Interviewer: The target is a bacterial VOC domain-containing protein: MIDHLHLVVQDLKASRRFYGAVLDVLGVPLGGEGEGFFWADELFVSDRHTVAQGELTGRHHLAFQAHDVAMVHAFHAAALAHGGRDNGAPGVRPYHPSYYAAFVLDPDGNNIEAVFHGPAQRSAEAVQITY

The starting antibody Fv, with heavy (HC) and light (LC) chains each numbered sequentially, is: VH: QVQLVQSGAEVKKPGASVKVSCKASGYGPTTRIINWVRQATGQGLEWMGWISLVNGRAGYAQKFQGRVTMTRNTSISTAYMELSSLRSEDTAVYYCARKRPLTIDGAFDYWGQGTTVTVSS VL: QSVLTQPPSVSAAPGQKVTISCSGSSSNIGRSYVSWYQQLPGTAPKLLIYDNDERPSGIPDRFSGSKSGTSATLGITGLQTGDEADYYCGTWKNFKTSERVFGGGTKLTVL

Backbone model:
């Protein structure tokens, strides 16, 4: 459904520090980078000087896939150590029985989540949650 | 201190395969992504690809697509690089190298000692 | 031919300064961050510089990096005989691909 996501950020150096740590913990290698941008998988991040609109994306909620509870904890710790602000410690959430997540604010105030769905199956092209 | 320890030297015939191992160990930030780089005698460095110790995802240089397979065993923190259909041109030292953890940059901060692979008839 | 061009060799006396160039294009060095590696004879490469001009812990400040346009430069001051090695620049092959590329290498001789 969604092919890619583009975040326009106010301080690319700060975002680079934050997402660099977060993506590493989640096992997502950098796809590429240059002056004013970087990308990994479906995520593209740039400053406002690199895009035609020149405006910040604004506050968004973005969730990354985590493969286990330990990865959710590692995500939260790494994000807080690299410019993030706590927005929900690792723990169970009421959305469904095995939903385990953490939330942090990135340097722009975007609500960034890592979520583990428990014993669910996932596909490379689409996410299907089975209980 | 982080260490990357590779398997020993290999001598192979043309058409065979070789599998080199790289065990990550030591004190410090967890090693998550291993890159493979080779160097023929008297030549420069050539990037081959990467493997994630976290999830087993791998990416290969276009030149090696179809001949290289990178795998891992998380229980022993070990990455593997297998190169098939060997030719004399594949004679080189094969290095594993760690992508710097917890950063966005593509630099390699620790390297294995290298594994010499000789392809001769 | 390497995508990134380095001089095959450079030399200077102990205590002197040397620079090593790495020339690329707008699709690699012009848009992407450069790293530098030292390879002493018979050993694995060692990271000297990342993100164009940053030094990892333990690298002395007599090693420096810079980038201008489509060219990057490694600077070494106060040359020592132990600096005799091969030096490689590295970056993204193209900002649209996840591939890495290295320069052809420069042999530094300390005379």

Designer: Every structure and binding outcome here comes from prediction rather than measurement.

Interviewer: What does HC Leu102Phe do?

Designer: HC Leu102, in CDR-H3, rests against target Ala21 and His82, and its backbone hydrogen-bonds to target Asp24. The mutation is predicted to be very harmful. No reliable binding pose emerges, perhaps because the ring is too bulky here.

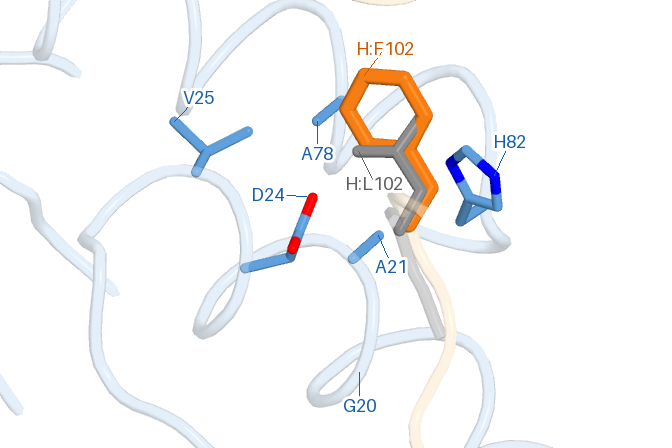
HC Leu102Phe near target Ala21, Asp24 and His82, with the old side chain gray, the new one orange and target residues blue. Throughout, dashed lines are the polar contacts of just the one model drawn; the text follows the consensus of the predictions, so the two can differ.

Interviewer: How about HC Arg32Lys, HC Ile33Pro and LC Tyr33Trp?

Designer: In CDR-H1, Arg32 forms a salt bridge with target Asp24 and touches Val25, while Ile33 meets target Pro29. LC Tyr33 lies against target Arg16 and Glu33. The set is computed to be strongly unfavorable. Without a trustworthy complex, I cannot single out a cause.

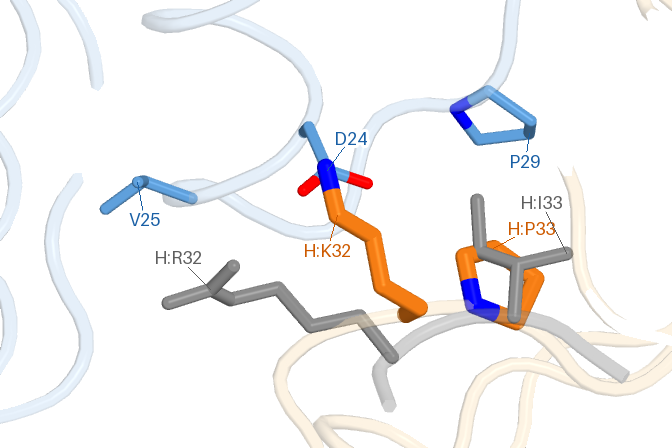
HC Arg32Lys and Ile33Pro, overlaid on the earlier pose, near target Asp24, Val25 and Pro29.

Interviewer: And HC Leu102Gly, HC Ile104Val and LC Ser98Thr?

Designer: HC Leu102 contacts target Ala21 and His82, HC Ile104 nestles among target Arg16, Gly20, Leu30 and Phe38, and LC Ser98 shares a backbone hydrogen bond with target Gly31. Together the mutations are predicted to be very harmful. The pose is uncertain, but trimming both CDR-H3 side chains plausibly removes useful packing.

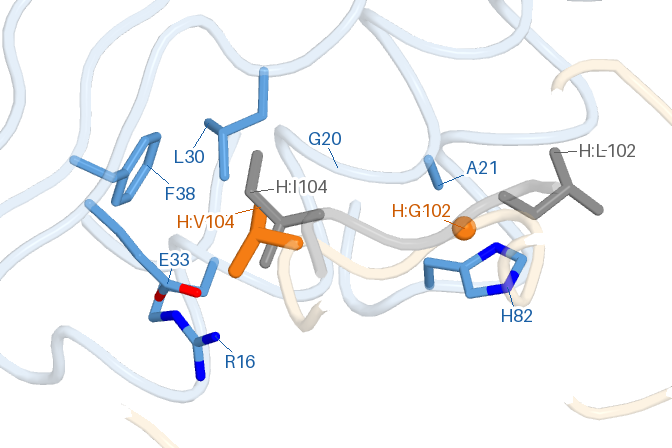
HC Leu102Gly and Ile104Val near target Ala21, Leu30, Phe38 and His82.

Interviewer: What happens with HC Pro101Arg and LC Asp51Tyr?

Designer: HC Pro101 only grazes target Asp24, whereas LC Asp51, in CDR-L2, forms a salt bridge with target Arg16. This design is computed to be highly unfavorable and has no dependable pose. Losing either the charge pair or proline's rigidity could be responsible.

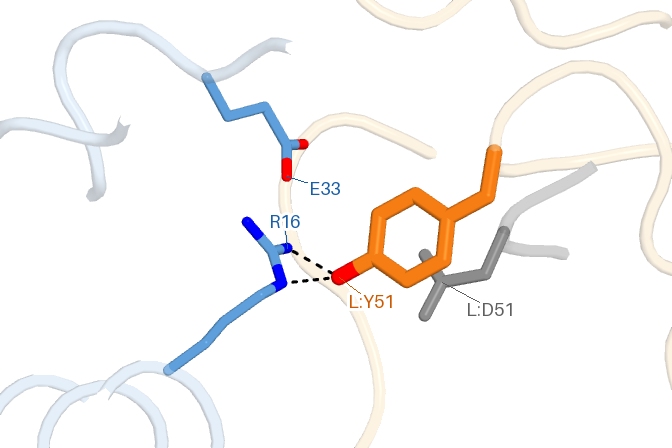
LC Asp51Tyr beside target Arg16 and Glu33.

Interviewer: What about HC Arg32Pro with HC Leu102Asn?

Designer: HC Arg32 pairs with target Asp24, and HC Leu102 sits against target Ala21 and His82. The combination is predicted to be helpful and replaces the start as the working design. HC Pro32 makes no consistent contact, while Asn102 keeps leucine's packing and backbone hydrogen bond. Elsewhere, HC Asn55, HC Ile104 and LC Tyr33 gain packing against target Gly27, Glu33 and Glu35, respectively. The loops may settle more snugly, though neither mutation can take sole credit.

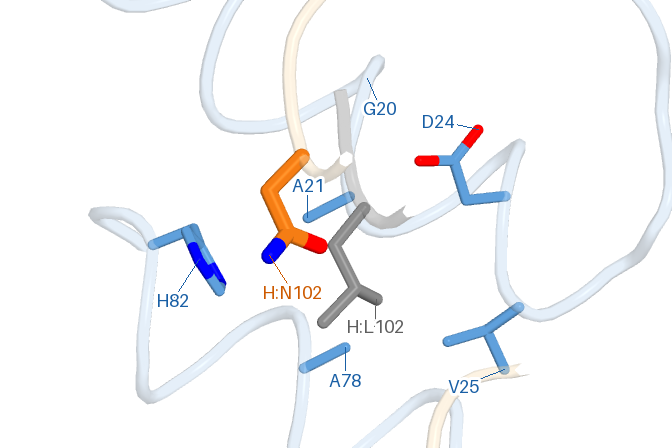
HC Leu102Asn near target Ala21, Asp24 and His82.

Interviewer: How do LC Ser32Phe, Lys96Tyr and Ser98Pro fare?

Designer: Ser32, in CDR-L1, hydrogen-bonds to the backbone of target Glu33. In CDR-L3, Lys96 brushes target Gly31 and Trp39, and Ser98 bonds backbone to backbone with that glycine. The trio is computed to be strongly favorable and joins the working design.

LC Phe32 covers target Gly32, Glu33 and Phe37, LC Pro98 rests on target Gly31, and LC Tyr96 hardly reaches target Tyr131. LC Tyr33 gains a backbone hydrogen bond with target Glu33, while LC Arg31 loses its bond with target Glu35. Aromatic packing over the target's strands and a stiffer CDR-L3 may both contribute.

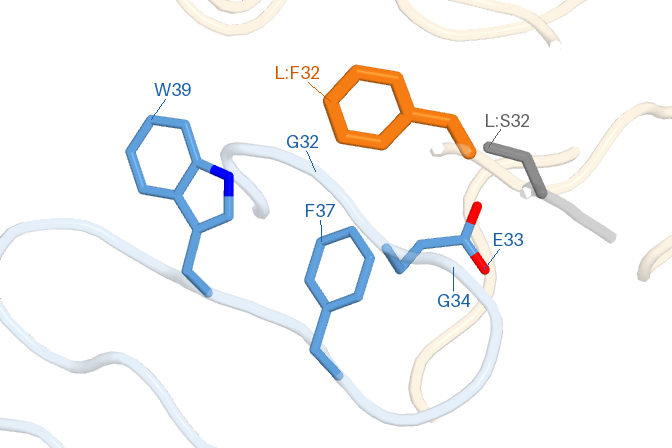
LC Ser32Phe near target Gly32, Glu33 and Phe37.

Interviewer: What does HC Ile33Pro do alone?

Designer: HC Ile33 now touches target Gly27 and Pro29. Replacing it is predicted to be very harmful. The new proline has no lasting contact, and HC Pro32 loses the packing it has by now acquired against target Asp24. A second consecutive proline may distort CDR-H1.

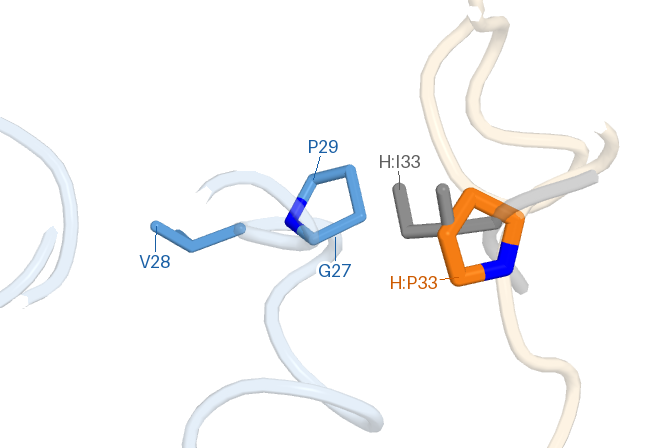
HC Ile33Pro beside target Gly27, Val28 and Pro29.

Interviewer: And HC Val54Ile with HC Thr103Arg?

Designer: Val54, in CDR-H2, meets target Gly27, while HC Thr103 skims the target helix at Arg16, Gly20, Ala21 and Asp24. The pair is computed to be strongly unfavorable. No convincing complex forms, so crowding at target Gly27 and repulsion from Arg16 are only guesses.

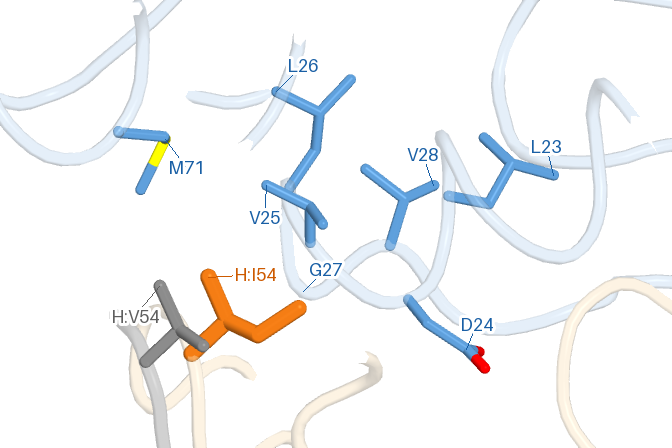
HC Val54Ile, overlaid on the earlier pose, near target Leu26, Gly27 and Val28.

Interviewer: What about LC Phe95Val?

Designer: LC Phe95, in CDR-L3, leans on target Phe37. Valine is predicted to be very harmful and leaves the pose unresolved. Its short side chain probably cannot replace the contact between the rings.

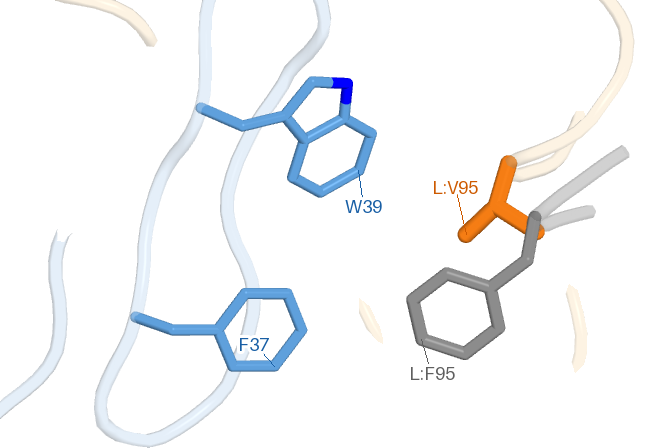
LC Phe95Val near target Phe37 and Trp39.

Interviewer: Suppose the mutations are HC Ser52Arg, LC Tyr33Trp and LC Phe95Tyr?

Designer: HC Ser52 hydrogen-bonds to the backbone of target Gly27, LC Tyr33 lines target Glu33 through Glu35, and LC Phe95 meets target Phe37. That design is computed to be highly unfavorable, with no credible pose. Every replacement is larger, so crowding is possible at any of these sites.

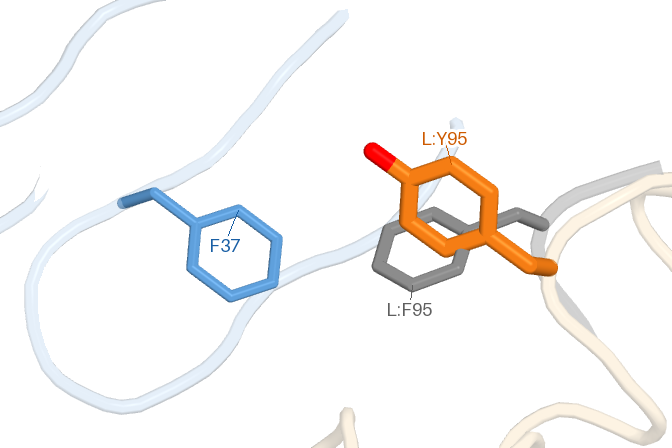
LC Phe95Tyr, overlaid on the earlier pose, beside target Phe37.

Interviewer: What comes of HC Thr103Tyr?

Designer: HC Thr103 has only glancing contact with the target helix. Tyrosine is predicted to be helpful, and the working design takes it on. It lies against target Arg16 and Arg17, and HC Ile104 gains contact with target Tyr19. The ring likely spans a gap that threonine cannot, offering the arginines a flat surface.

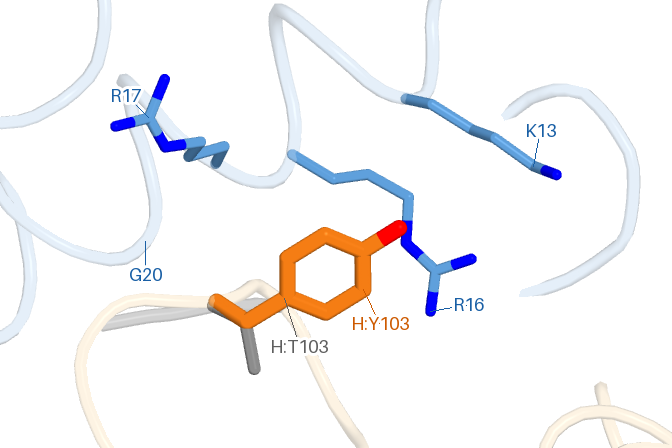
HC Thr103Tyr near target Lys13, Arg16 and Arg17.

Interviewer: How about HC Trp50Met, HC Tyr103Phe and LC Asp51Ile?

Designer: HC Trp50 touches target Pro29, and HC Tyr103 the two target arginines. LC Asp51 pairs with target Arg16, though it also sits near the like-charged Glu33. The set is computed to be unfavorable. HC Met50 still reaches target Pro29, but HC Phe103 merely grazes target Gly20 and Asp24, and LC Ile51 makes no stable contact. HC Ser52 and Ile104 also lose hydrogen bonds. A looser hold around target Arg16 may explain this, but the individual effects are not separated.

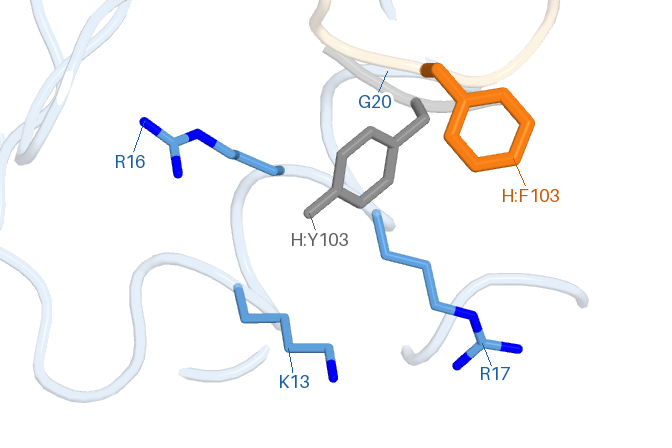
HC Tyr103Phe near target Arg16, Arg17 and Gly20.

Interviewer: And LC Pro98Gly?

Designer: LC Pro98 rests on target Gly31. The swap is predicted to be very harmful, giving no reliable pose. Glycine removes the ring and probably loosens the loop.

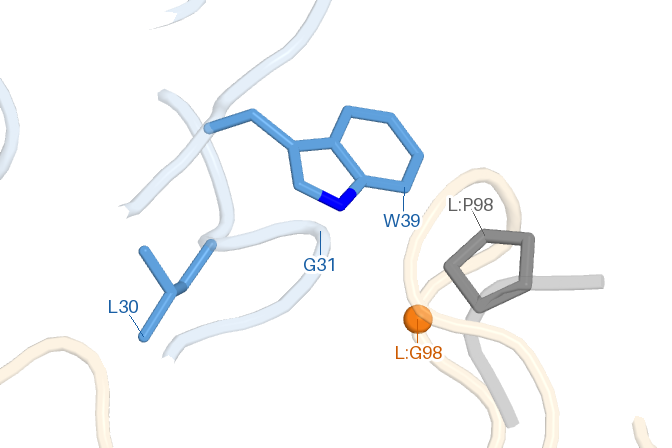
LC Pro98Gly, overlaid on the earlier pose, near target Leu30, Gly31 and Trp39.

Interviewer: What do HC Asn102Phe and Tyr103Thr do together?

Designer: HC Asn102 touches target Ala21 and hydrogen-bonds to Asp24 and now His82, while HC Tyr103 contacts target Arg16 and Arg17. Changing both is computed to be strongly unfavorable. The pose is uncertain, but the result fits the earlier single mutations, where phenylalanine and threonine are each the poorer option at these positions.

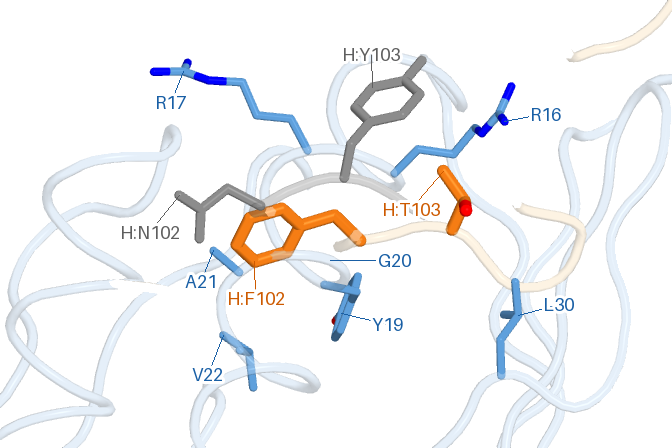
HC Asn102Phe and Tyr103Thr, overlaid on the earlier pose, near target Arg16, Arg17 and Ala21.

Interviewer: What about HC Asn102Glu?

Designer: HC Asn102 starts with those same contacts at target Ala21, Asp24 and His82. Glutamate is predicted to be very harmful. It scarcely meets target Ala21 and His82, the hydrogen bonds disappear, and contacts around target Gly27 rearrange. A longer, negative side chain probably fits poorly so near target Asp24.

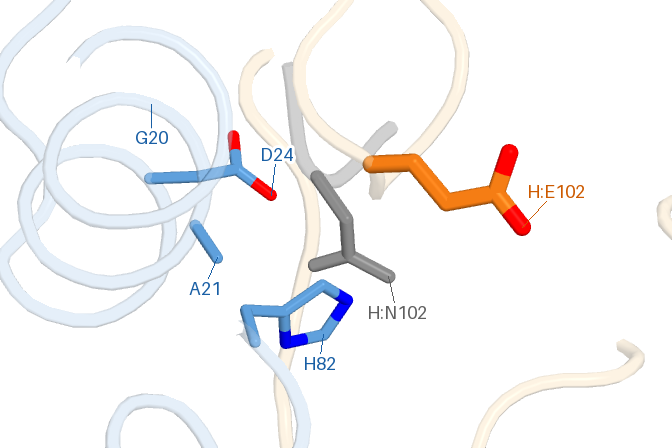
HC Asn102Glu near target Ala21, Asp24 and His82.

Interviewer: Which design comes out best overall?

Designer: The working design carrying HC Arg32Pro, Leu102Asn and Thr103Tyr with LC Ser32Phe, Lys96Tyr and Ser98Pro. It is computed to be far more favorable than the start, and its interface is modelled with confidence.

Its sequence is: VH: QVQLVQSGAEVKKPGASVKVSCKASGYGPTTPIINWVRQATGQGLEWMGWISLVNGRAGYAQKFQGRVTMTRNTSISTAYMELSSLRSEDTAVYYCARKRPNYIDGAFDYWGQGTTVTVSS VL: QSVLTQPPSVSAAPGQKVTISCSGSSSNIGRFYVSWYQQLPGTAPKLLIYDNDERPSGIPDRFSGSKSGTSATLGITGLQTGDEADYYCGTWKNFYTPERVFGGGTKLTVL

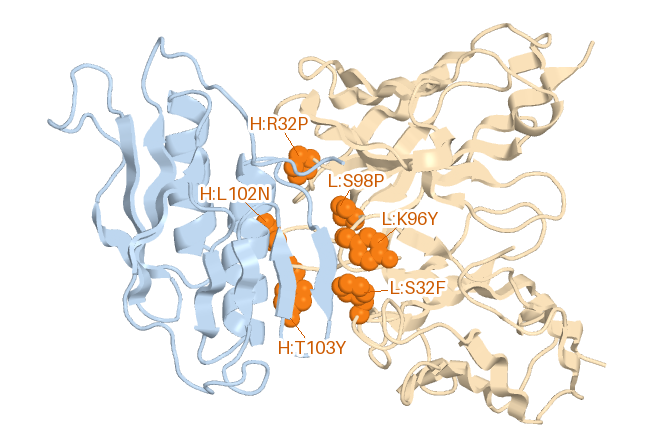
The final complex, with the target pale blue, the binder pale orange and side chains that differ from the start as orange spheres.

Interviewer: So what does this target want from a binder?

Designer: Along the target helix from Arg16 to Asp24, the predictions favor a medium-sized, uncharged residue such as asparagine at HC 102, and tyrosine at HC 103. The best design also keeps hydrophobic HC Ile104 and the salt bridge from LC Asp51 to target Arg16, though neither is varied alone.

At the target's Gly27 to Pro29 loop, they favor hydrophobic HC Ile33, accompanied by packing from HC Trp50 and Val54 and hydrogen bonds from HC Ser52 and Asn55. Around the target's strands, they favor aromatic LC Phe32, Tyr33 and Trp92, plus rigid LC Pro98. LC Phe95 also appears worth keeping, although it is not a main contact in the final model.

The predictions argue against phenylalanine or glutamate at HC 102, proline at HC 33, valine at LC 95 and glycine at LC 98.